Substitutions in an antibody Fv modelled against the anticodon-binding domain-containing class I aminoacyl-tRNA synthetase protein of Candidatus Levybacteria

Target sequence: MIRLAQSRMRKLSDFKDLVIKSPSKELSAKDKEIALKLFNKLSKLEVKQWNEEKILQTLRDIKNNEGISMKDIYFVITGREQGLPLIETMVRIEGRENILKKLQERSS

Starting Fv (each chain numbered sequentially, with H: marking heavy, L: light and no prefix the target): VH: QVQLQQSGPELVKPGASVKISCKASGYTIEIHNMNWVKQRPGQGLEWIGRIDPLSDKVNYSEKFKGKATLTADKSSSTAYMHLSSLTSVDSAVYFCARFVIIGPNLYFDDYWGQGTSVTVSS VL: DILLTQSPAILSVSPGERVSLSCRASQSISIYLHWYQQRTNGSPRPLIKYASTSVSGIPSRFSGSGSGTDFTLNINSVESEDIADYFCQQSNQLPSTFGAGTKLELK

In silico complex, binder last:
């Protein structure tokens, strides 16, 4: 019981463990520009709008309007070229505050 | 209401190719990854690969590289698996399954298609 | 890749018996093990996630235990509808892998 309760508490703490890592390679000028565009668009979503459907639509709009690939978006947000699904990571694991903080950092 | 509806059985000759479809309903296909799994009679389940329909990125099991090609069509909410150069060992039931993240390093295949039987006969 | 070894391969039981199915991992996978039921001509049906957490709608006679490398699926009192193949799956690392299964059959 105590071991299971500690395991459940560590699982709750694991939801706070960030899967977003320092970029595996130095960010290019293009990557920093993408980070700024993502920050500007995603920051317009209020806390209650930070859901999978709204995030998806926002990323689609950026891809379509700016000609930015989802692979580049993935890298700029997660710091890796592959890994966990992007939308679920942004909503279920990291959350709005953490994502916006990382994007702002990566845009400078 | 999540449902994964797969295409019907395939009977093919050695050397042929097949393309299996998996139509998703009840959710937006781009939000979740999709696993593909092989099951031969009397044997367990083998993971083939996982596609991210948002980015089209695919991760393949090493055993299935060159055999399987995973794609997705967002407009029809359908994932596809193409199997090439079929031989008798490719005769199996193939499943699509929705891959869900529920926490860091916590993955689960929560909804499965009904399976597609592929039979390779001379 | 992480190997999952299930035993026994076939388990013959009478209705009402308590049964235990084993899944052993080739390296520690913490609690990231899931159990599935597959009836003849059916697709896998999730039963247990995270070694011991019941999936919604699963009868209470199914329970799971274990961590690390040794895992067990228990069926407290087998019913005829429980005749099926049972598979374990690990999600501790990619690629996610499955065991070969245990076939549960009636005596």
């Amino acid at each position: 019981m105590i071991r299971l309760a500690q395991s459940r508490m560590r699982k709750l703490s694991d939801f706070k463990d960030l899967v977003i890592k320092s970029p595996s390679k130095e960010l290019s000028a293009k990557d920093k520009e993408i980070a700024l565009k993502l920050f500007n668009k995603l920051s317009k979503l209020e806390v209650k709008q930070w859901n999978e459907e709204k995030i998806l639509q926002t990323l689609r709009d950026i891809k379509n309007n700016e000609g930015i690939s989802m692979k580049d978006i993935y890298f700029v947000i997660t710091g890796r070229e592959q890994g966990l699904p992007l939308i679920e990571t942004m909503v279920r694991i990291e959350g709005r505050e953490n994502i916006l903080k990382k994007l702002q950092e990566r845009s400078s | 209401q999540v449902q994964l509806q797969q295409s019907g059985p395939e009977l093919v000759k050695p050397g042929a190719s097949v393309k299996i479809s998996c139509k998703a309903s009840g959710y937006t296909i781009e939000i979740h990854n999709m696993n593909w799994v092989k099951q031969r009679p009397g044997q367990g389940l083998e993971w083939i690969g996982r596609i991210d329909p948002l980015s089209d990125k695919v991760n393949y099991s090493e055993k299935f590289k060159g055999k399987a090609t995973l794609t997705a069509d967002k407009s029809s909410s359908t994932a596809y698996m193409h199997l090439s150069s079929l031989t008798s060992v490719d005769s199996a039931v193939y499943f699509c399954a929705r891959f869900v993240i529920i926490g860091p390093n916590l993955y689960f295949d929560d909804y499965w298609g009904q399976g597609t039987s592929v039979t390779v006969s001379s | 890749d992480i190997l999952l070894t299930q035993s026994p391969a076939i388990l013959s039981v009478s209705p009402g018996e308590r049964v235990s199915l084993s899944c052993r991992a080739s390296q520690s996978i913490s609690i990231y093990l899931h159990w599935y039921q597959q009836r003849t001509n059916g697709s896998p049906r999730p039963l247990i996630k995270y070694a011991s957490t019941s999936v919604s709608g699963i009868p209470s006679r199914f329970s799971g235990s274990g961590s690390g490398t040794d895992f067990t699926l228990n069926i407290n009192s087998v019913e005829s509808e429980d005749i099926a193949d049972y598979f374990c799956q690990q999600s501790n690392q990619l690629p996610s892998t499955f065991g070969a299964g245990t076939k549960l059959e009636l005596k």

All structures here were predicted, and every verdict on binding was computed from them rather than measured.

Design 1. Under H:I31R, the interface with the target was predicted to become much weaker. In the starting design, H:Ile31 of CDR-H1 lay against the target's helical residues Glu52, Glu53 and Leu56. Arginine might seem a natural partner for the glutamates, but the variant could not be placed reliably on the target, so there were no new contacts to interpret. Possibly the site needed a compact hydrophobic group. The starting design remained the running best.

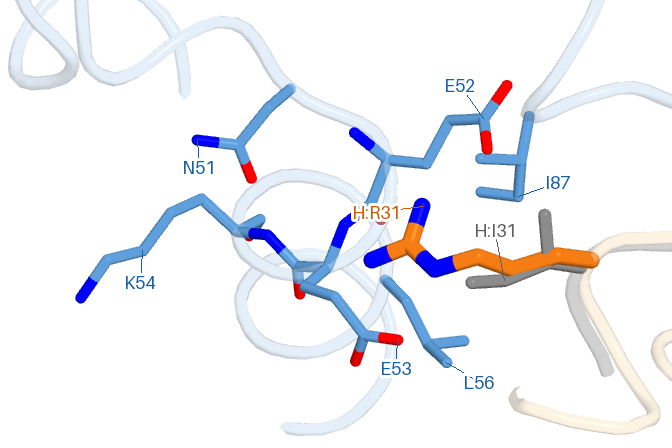
H:I31R laid onto the earlier design's pose near Glu52, Glu53 and Leu56, with the old side chain gray, the new one orange and target residues blue. Here and below, any dashes link polar atoms that lie close in one sampled model; the discussion ignores those that don't recur across predictions.

Design 2. Introduced into the running best, H:K57N produced a predicted gain in binding. H:Lys57 in CDR-H2 had rested against Gln82 in a target loop. Asparagine kept that contact and added hydrogen bonds to Lys71 and the backbone of Glu81. A short, neutral amide can both donate and accept hydrogen bonds, and it probably suited the neighborhood of Lys71 better than another positive charge. Elsewhere, H:Asn105 bonded to the backbone of Asp14, while H:Ile101 and H:Tyr107 lost their hold on Leu84. The substitution was carried forward.

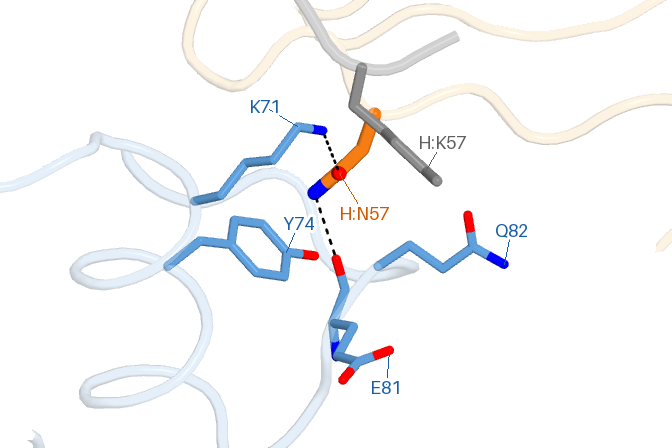
H:K57N with target residues Lys71, Tyr74, Glu81 and Gln82.

Design 3. The likely effect of L:S52P was that binding got neither stronger nor weaker. This CDR-L2 position made no consistent contact with the target as serine or as proline, which fitted an interface built by the heavy chain. The substitution was not kept.

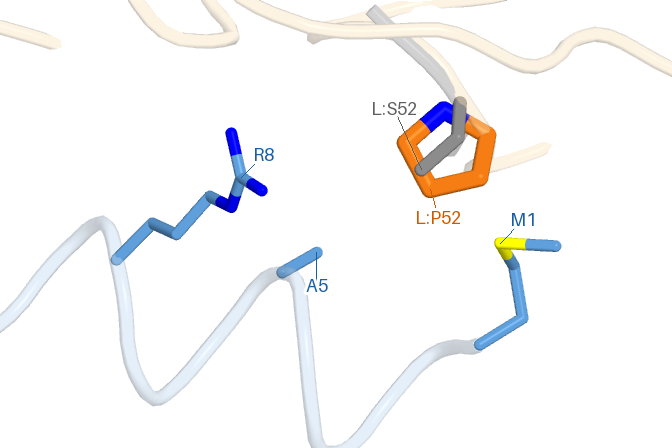
L:S52P with target residues Met1, Ala5 and Arg8.

Design 4. Under H:N33M and H:S55I together, the modelled interface became stronger. In CDR-H1, methionine sat against Pro85 just as H:Asn33 had. In CDR-H2, H:Ser55 had offered a backbone hydrogen bond to Lys71, whereas isoleucine nestled against Met70, Lys71 and Tyr74. A methionine, a lysine's hydrocarbon stem and an aromatic ring make a good setting for a branched hydrophobe, though this design alone could not divide the credit.

As the pose shifted, H:Ile31 reached Ile87 and H:Phe99 eased away from Pro85. H:Asn57 traded its bonds to Lys71 and Glu81 for one to Gln82, so those earlier bonds were apparently dispensable. Both substitutions entered the running best.

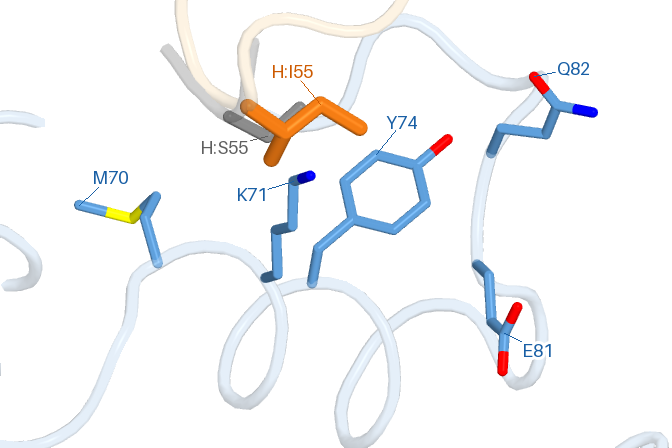
H:S55I with target residues Met70, Lys71, Tyr74 and Gln82.

Design 5. Introduced into the running best, H:I102V and H:L106W produced no net change in predicted binding. Both CDR-H3 positions were peripheral. H:Ile102 had grazed Arg92 and valine made no lasting contact, while H:Leu106 had brushed Leu18 and tryptophan only brushed Ile93. The pose moved and H:Ile101 lost a backbone hydrogen bond to Arg92. The big indole ring seemingly found nowhere to bury itself, and neither substitution was retained.

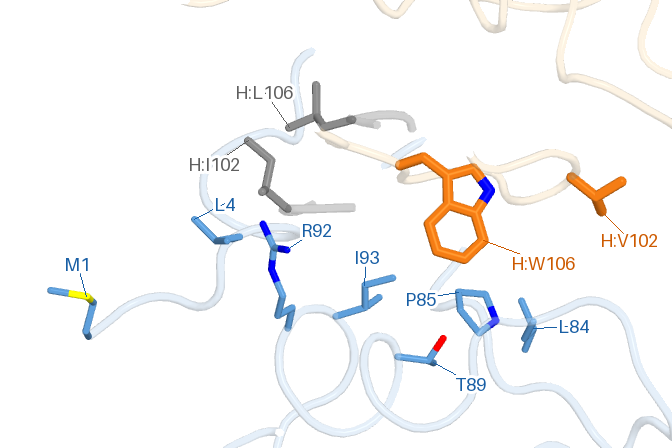
H:L106W and H:I102V with target residues including Pro85, Arg92 and Ile93.

Design 6. The likely effect of H:L54G was that binding got much weaker. H:Leu54 in CDR-H2 had fitted against a hydrophobic patch formed by the helical residues Met70, Leu86 and Ile87. Glycine, with no side chain, kept just a faint contact with Met70. In the shifted pose H:Ile55 also lost Lys71, and new contacts from H:Met33 and H:Ile101 to Leu84 and from H:Phe99 to Pro85 did not compensate. The leucine looked like a central anchor, and it stayed.

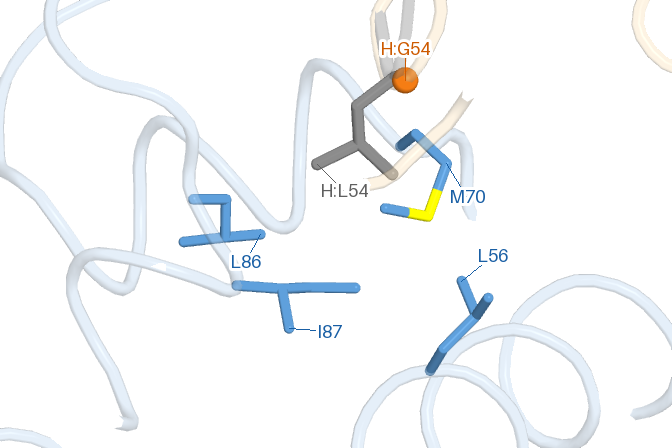
H:L54G with target residues Leu56, Met70, Leu86 and Ile87.

Design 7. Under H:D52F and H:G103V, the interface was predicted to become weaker. H:Asp52 in CDR-H2 had only skimmed Tyr74 and Leu84, and phenylalanine made fuller contact with Tyr74 and Pro85. In CDR-H3, H:Gly103 had lightly touched Leu18 and Ile93, and valine touched only Ile93. However, the pose shifted, separating H:Ile31 from Glu53 and H:Ile101 from Ile93. Extra bulk may have disturbed the fit, or the loop may have needed glycine's flexibility. The substitutions could not be judged separately, and both were dropped.

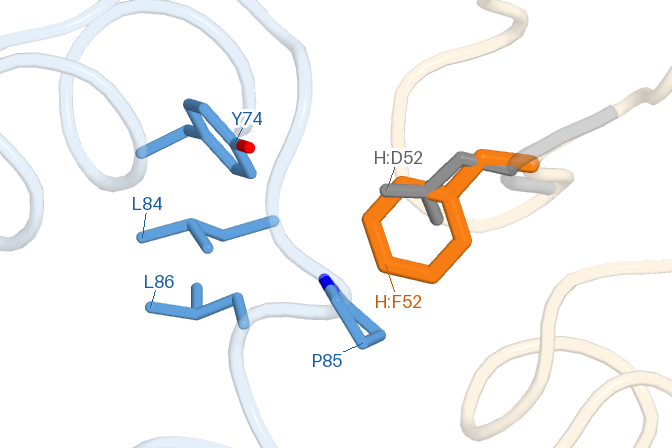
H:D52F with target residues Tyr74, Leu84, Pro85 and Leu86.

Design 8. Introduced into the running best, which had changed since design 1, H:I31R produced a predicted loss in binding. This time there was a pose to examine. Isoleucine had contacted Glu52, Glu53, Leu56 and Ile87. Arginine still lay along Glu52 and Leu56 and formed salt bridges with Glu52 and Glu53, but it gave up Ile87. The pose shifted, bringing H:Met33 to Leu84 and H:Phe99 to Pro85. Surface salt bridges compete with water and often earn little, so both arginine results suggested that a snug nonpolar fit mattered more here than matching charge. H:Ile31 stayed.

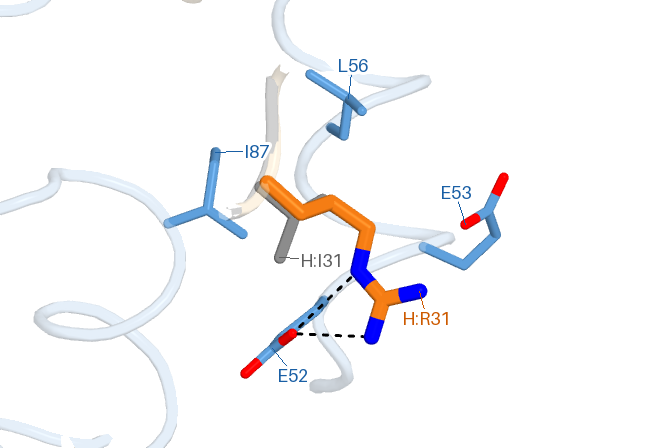
H:I31R with target residues Glu52, Glu53, Leu56 and Ile87.

Design 9. The likely effect of H:T28M was that binding stayed about the same. H:Thr28 in CDR-H1 had hydrogen-bonded to Glu53 and leaned on Leu56. Methionine preserved the Leu56 contact without the bond, and H:Phe99 settled against Pro85. The hydroxyl's bond was probably worth little or easily offset. The running best kept threonine.

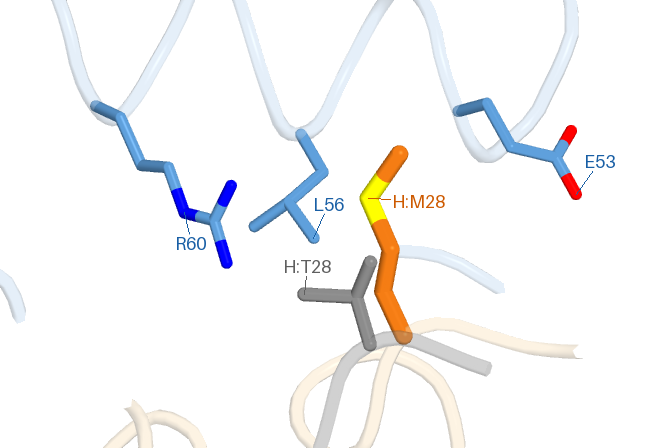
H:T28M with target residues Glu53, Leu56 and Arg60.

Design 10. Under H:F99L, the interface was predicted to become stronger. H:Phe99 in CDR-H3 had been in marginal contact with Pro85 and Glu88, and leucine merely grazed Glu88, so the position's own contacts did not explain the gain. The pose shifted, with H:Pro104 meeting Val19 and H:Asn57 losing its hydrogen bond to Gln82. The smaller side chain may have let the loop settle more comfortably. This became the running best.

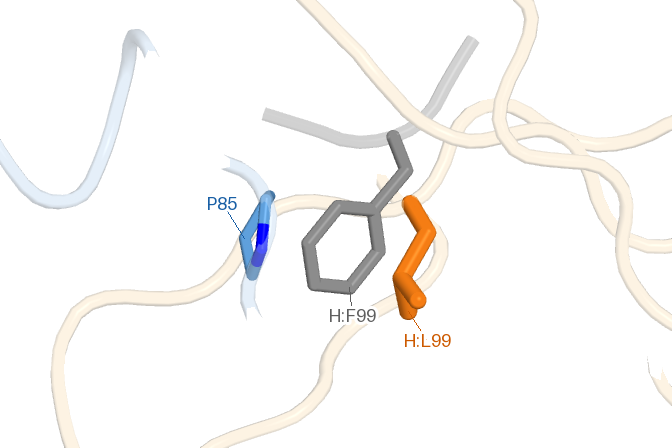
H:F99L with target residue Pro85.

Design 11. Introduced into the running best, L:T53M produced no net change in computed binding. Neither threonine nor the longer methionine engaged the target steadily from CDR-L2. H:Pro104 lost Val19 at no evident cost, which cast doubt on that contact as the reason for the previous gain. The substitution was set aside.

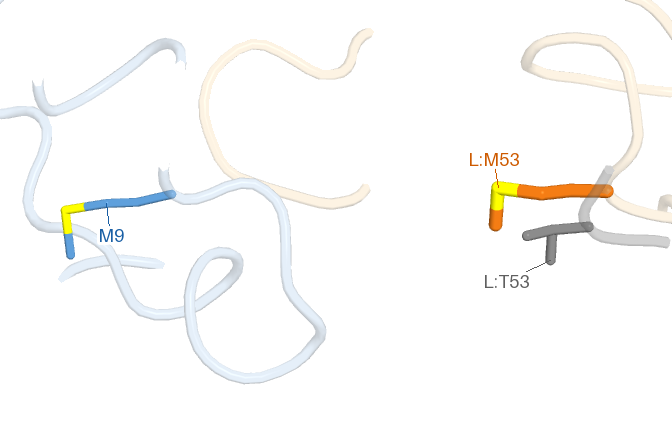
L:T53M with target residue Met9.

Design 12. The likely effect of H:M33N, a return to the starting residue, was that binding got neither stronger nor weaker. Methionine had rested on Pro85, which asparagine now only brushed. With a shift in pose, H:Asn57 and H:Asn59 hydrogen-bonded to Gln82 and H:Pro104 met Phe15, while H:Ile55 lost a contact it had by then made with Gln82. The neutral result pointed to H:S55I as the main contributor in design 4, although the background now differed. H:Met33 remained in the running best.

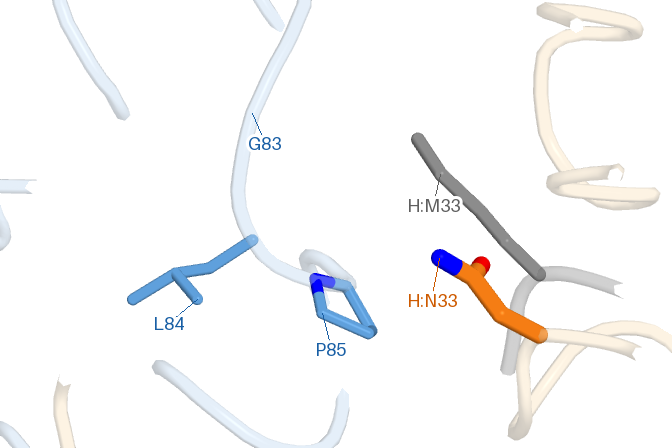
H:M33N with target residues Gly83, Leu84 and Pro85.

Design 13. Under H:I101E, the modelled interface became much weaker. H:Ile101 in CDR-H3 had lain against Pro85 and Glu88, with its backbone hydrogen-bonded to Glu88. Glutamate kept only the Pro85 contact, plausibly because its carboxylate was repelled by Glu88 and costly to bury. The pose changed, pulling H:Ile31 off Leu56 and H:Ile55 off Gln82. New contacts from H:Ile102 and H:Leu106 to Phe15, and a bond from H:Asn59 to Gln82, did not make up the deficit. Isoleucine was retained.

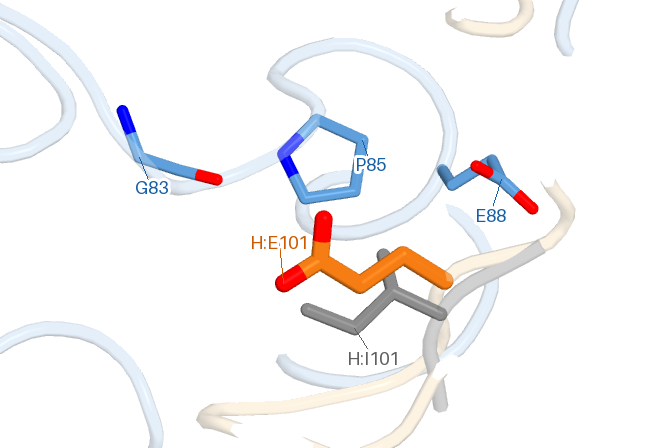
H:I101E with target residues Gly83, Pro85 and Glu88.

Design 14. Introduced into the running best, H:L54P and H:G103N produced a predicted loss in binding. Proline gave up leucine's contacts with Leu86 and Ile87 and scarcely reached Met70. Asparagine added only glancing contacts with Phe15 and Asp17 to glycine's light touch on Ile93. H:Asn57 and H:Asn59 bonded to Gln82, while H:Ile55 left it. Given design 6, the uncovered hydrophobic patch was the likelier cause, though H:G103N could have contributed. Neither was carried forward.

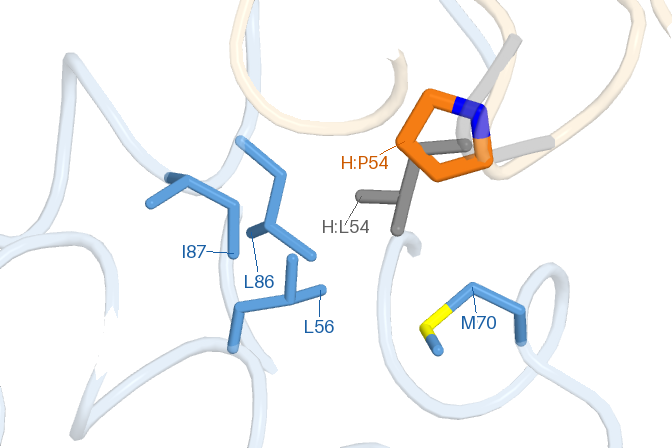
H:L54P with target residues Leu56, Met70, Leu86 and Ile87.

Design 15. The likely effect of H:T28S was that binding hardly changed. Serine lacked threonine's hydrogen bond to Glu53 and, being a methyl group smaller, only skimmed Leu56. Together with the methionine result, this suggested a tolerant position where the bond was optional. H:Thr28 stayed.

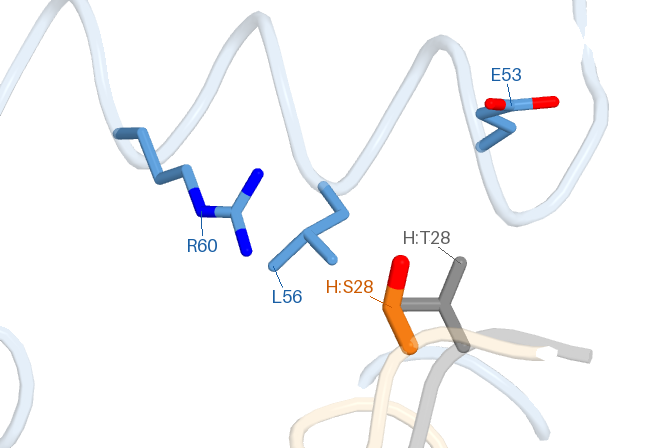
H:T28S with target residues Glu53, Leu56 and Arg60.

Design 16. Under H:V100T, the interface was predicted to become neither stronger nor weaker. H:Val100 in CDR-H3 had made slight contact with Glu88 and Arg92. The similarly shaped threonine hydrogen-bonded to both, and H:Met33 picked up Leu84. The new bonds may simply have replaced ones those charged residues made with water. The substitution was not adopted.

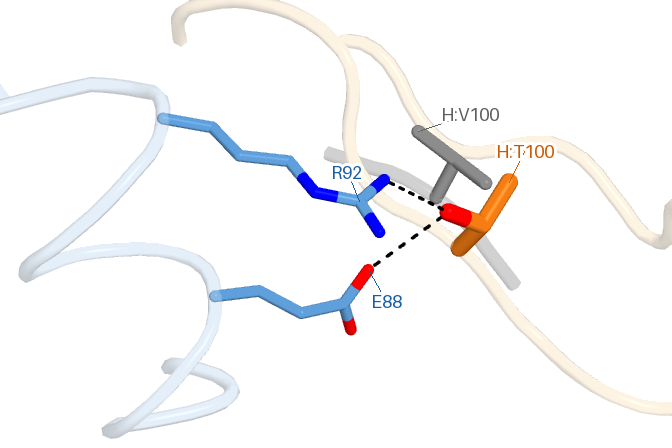
H:V100T with target residues Glu88 and Arg92.

The best overall was design 10, carrying H:N33M, H:S55I, H:K57N and H:F99L. It had a confidently modelled interface and was predicted to bind far better than the starting Fv.

Final sequence: VH: QVQLQQSGPELVKPGASVKISCKASGYTIEIHMMNWVKQRPGQGLEWIGRIDPLIDNVNYSEKFKGKATLTADKSSSTAYMHLSSLTSVDSAVYFCARLVIIGPNLYFDDYWGQGTSVTVSS VL: DILLTQSPAILSVSPGERVSLSCRASQSISIYLHWYQQRTNGSPRPLIKYASTSVSGIPSRFSGSGSGTDFTLNINSVESEDIADYFCQQSNQLPSTFGAGTKLELK

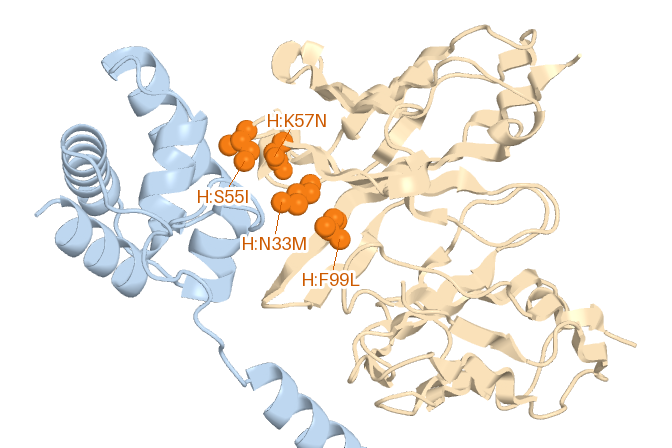
The whole final complex, with the target pale blue, the binder pale orange and the side chains that differ from the start as orange spheres.

For this target, the predictions favored aliphatic side chains at the main heavy-chain contacts. These were H:Leu54 against Met70, Leu86 and Ile87, H:Ile31 against Glu52, Leu56 and Ile87, and H:Ile101 against Pro85 and Glu88. H:Ile55 probably extended that hydrophobic surface over Met70, Lys71 and Tyr74. Nearby, neutral asparagine was preferred to lysine at H:57, and leucine to phenylalanine at H:99. The salt bridge from H:Glu30 to Arg60 and the hydrogen bond from H:His32 to Glu88 appeared in both the starting and final models, but neither position was varied.

The predictions argued against stripping the side chain from H:54, placing arginine at H:31 despite its acidic neighbors, or putting an acid at H:101 beside Glu88. Proline at H:54, phenylalanine at H:52 and replacements for H:Gly103 also deserve caution, although they were seen only in pairs. The substitutions tried at H:28, H:100, H:102, H:106 and in CDR-L2 made little difference, as did returning H:33 to asparagine. In general, the models favored keeping the target's hydrophobic patches covered over adding salt bridges or hydrogen bonds around them.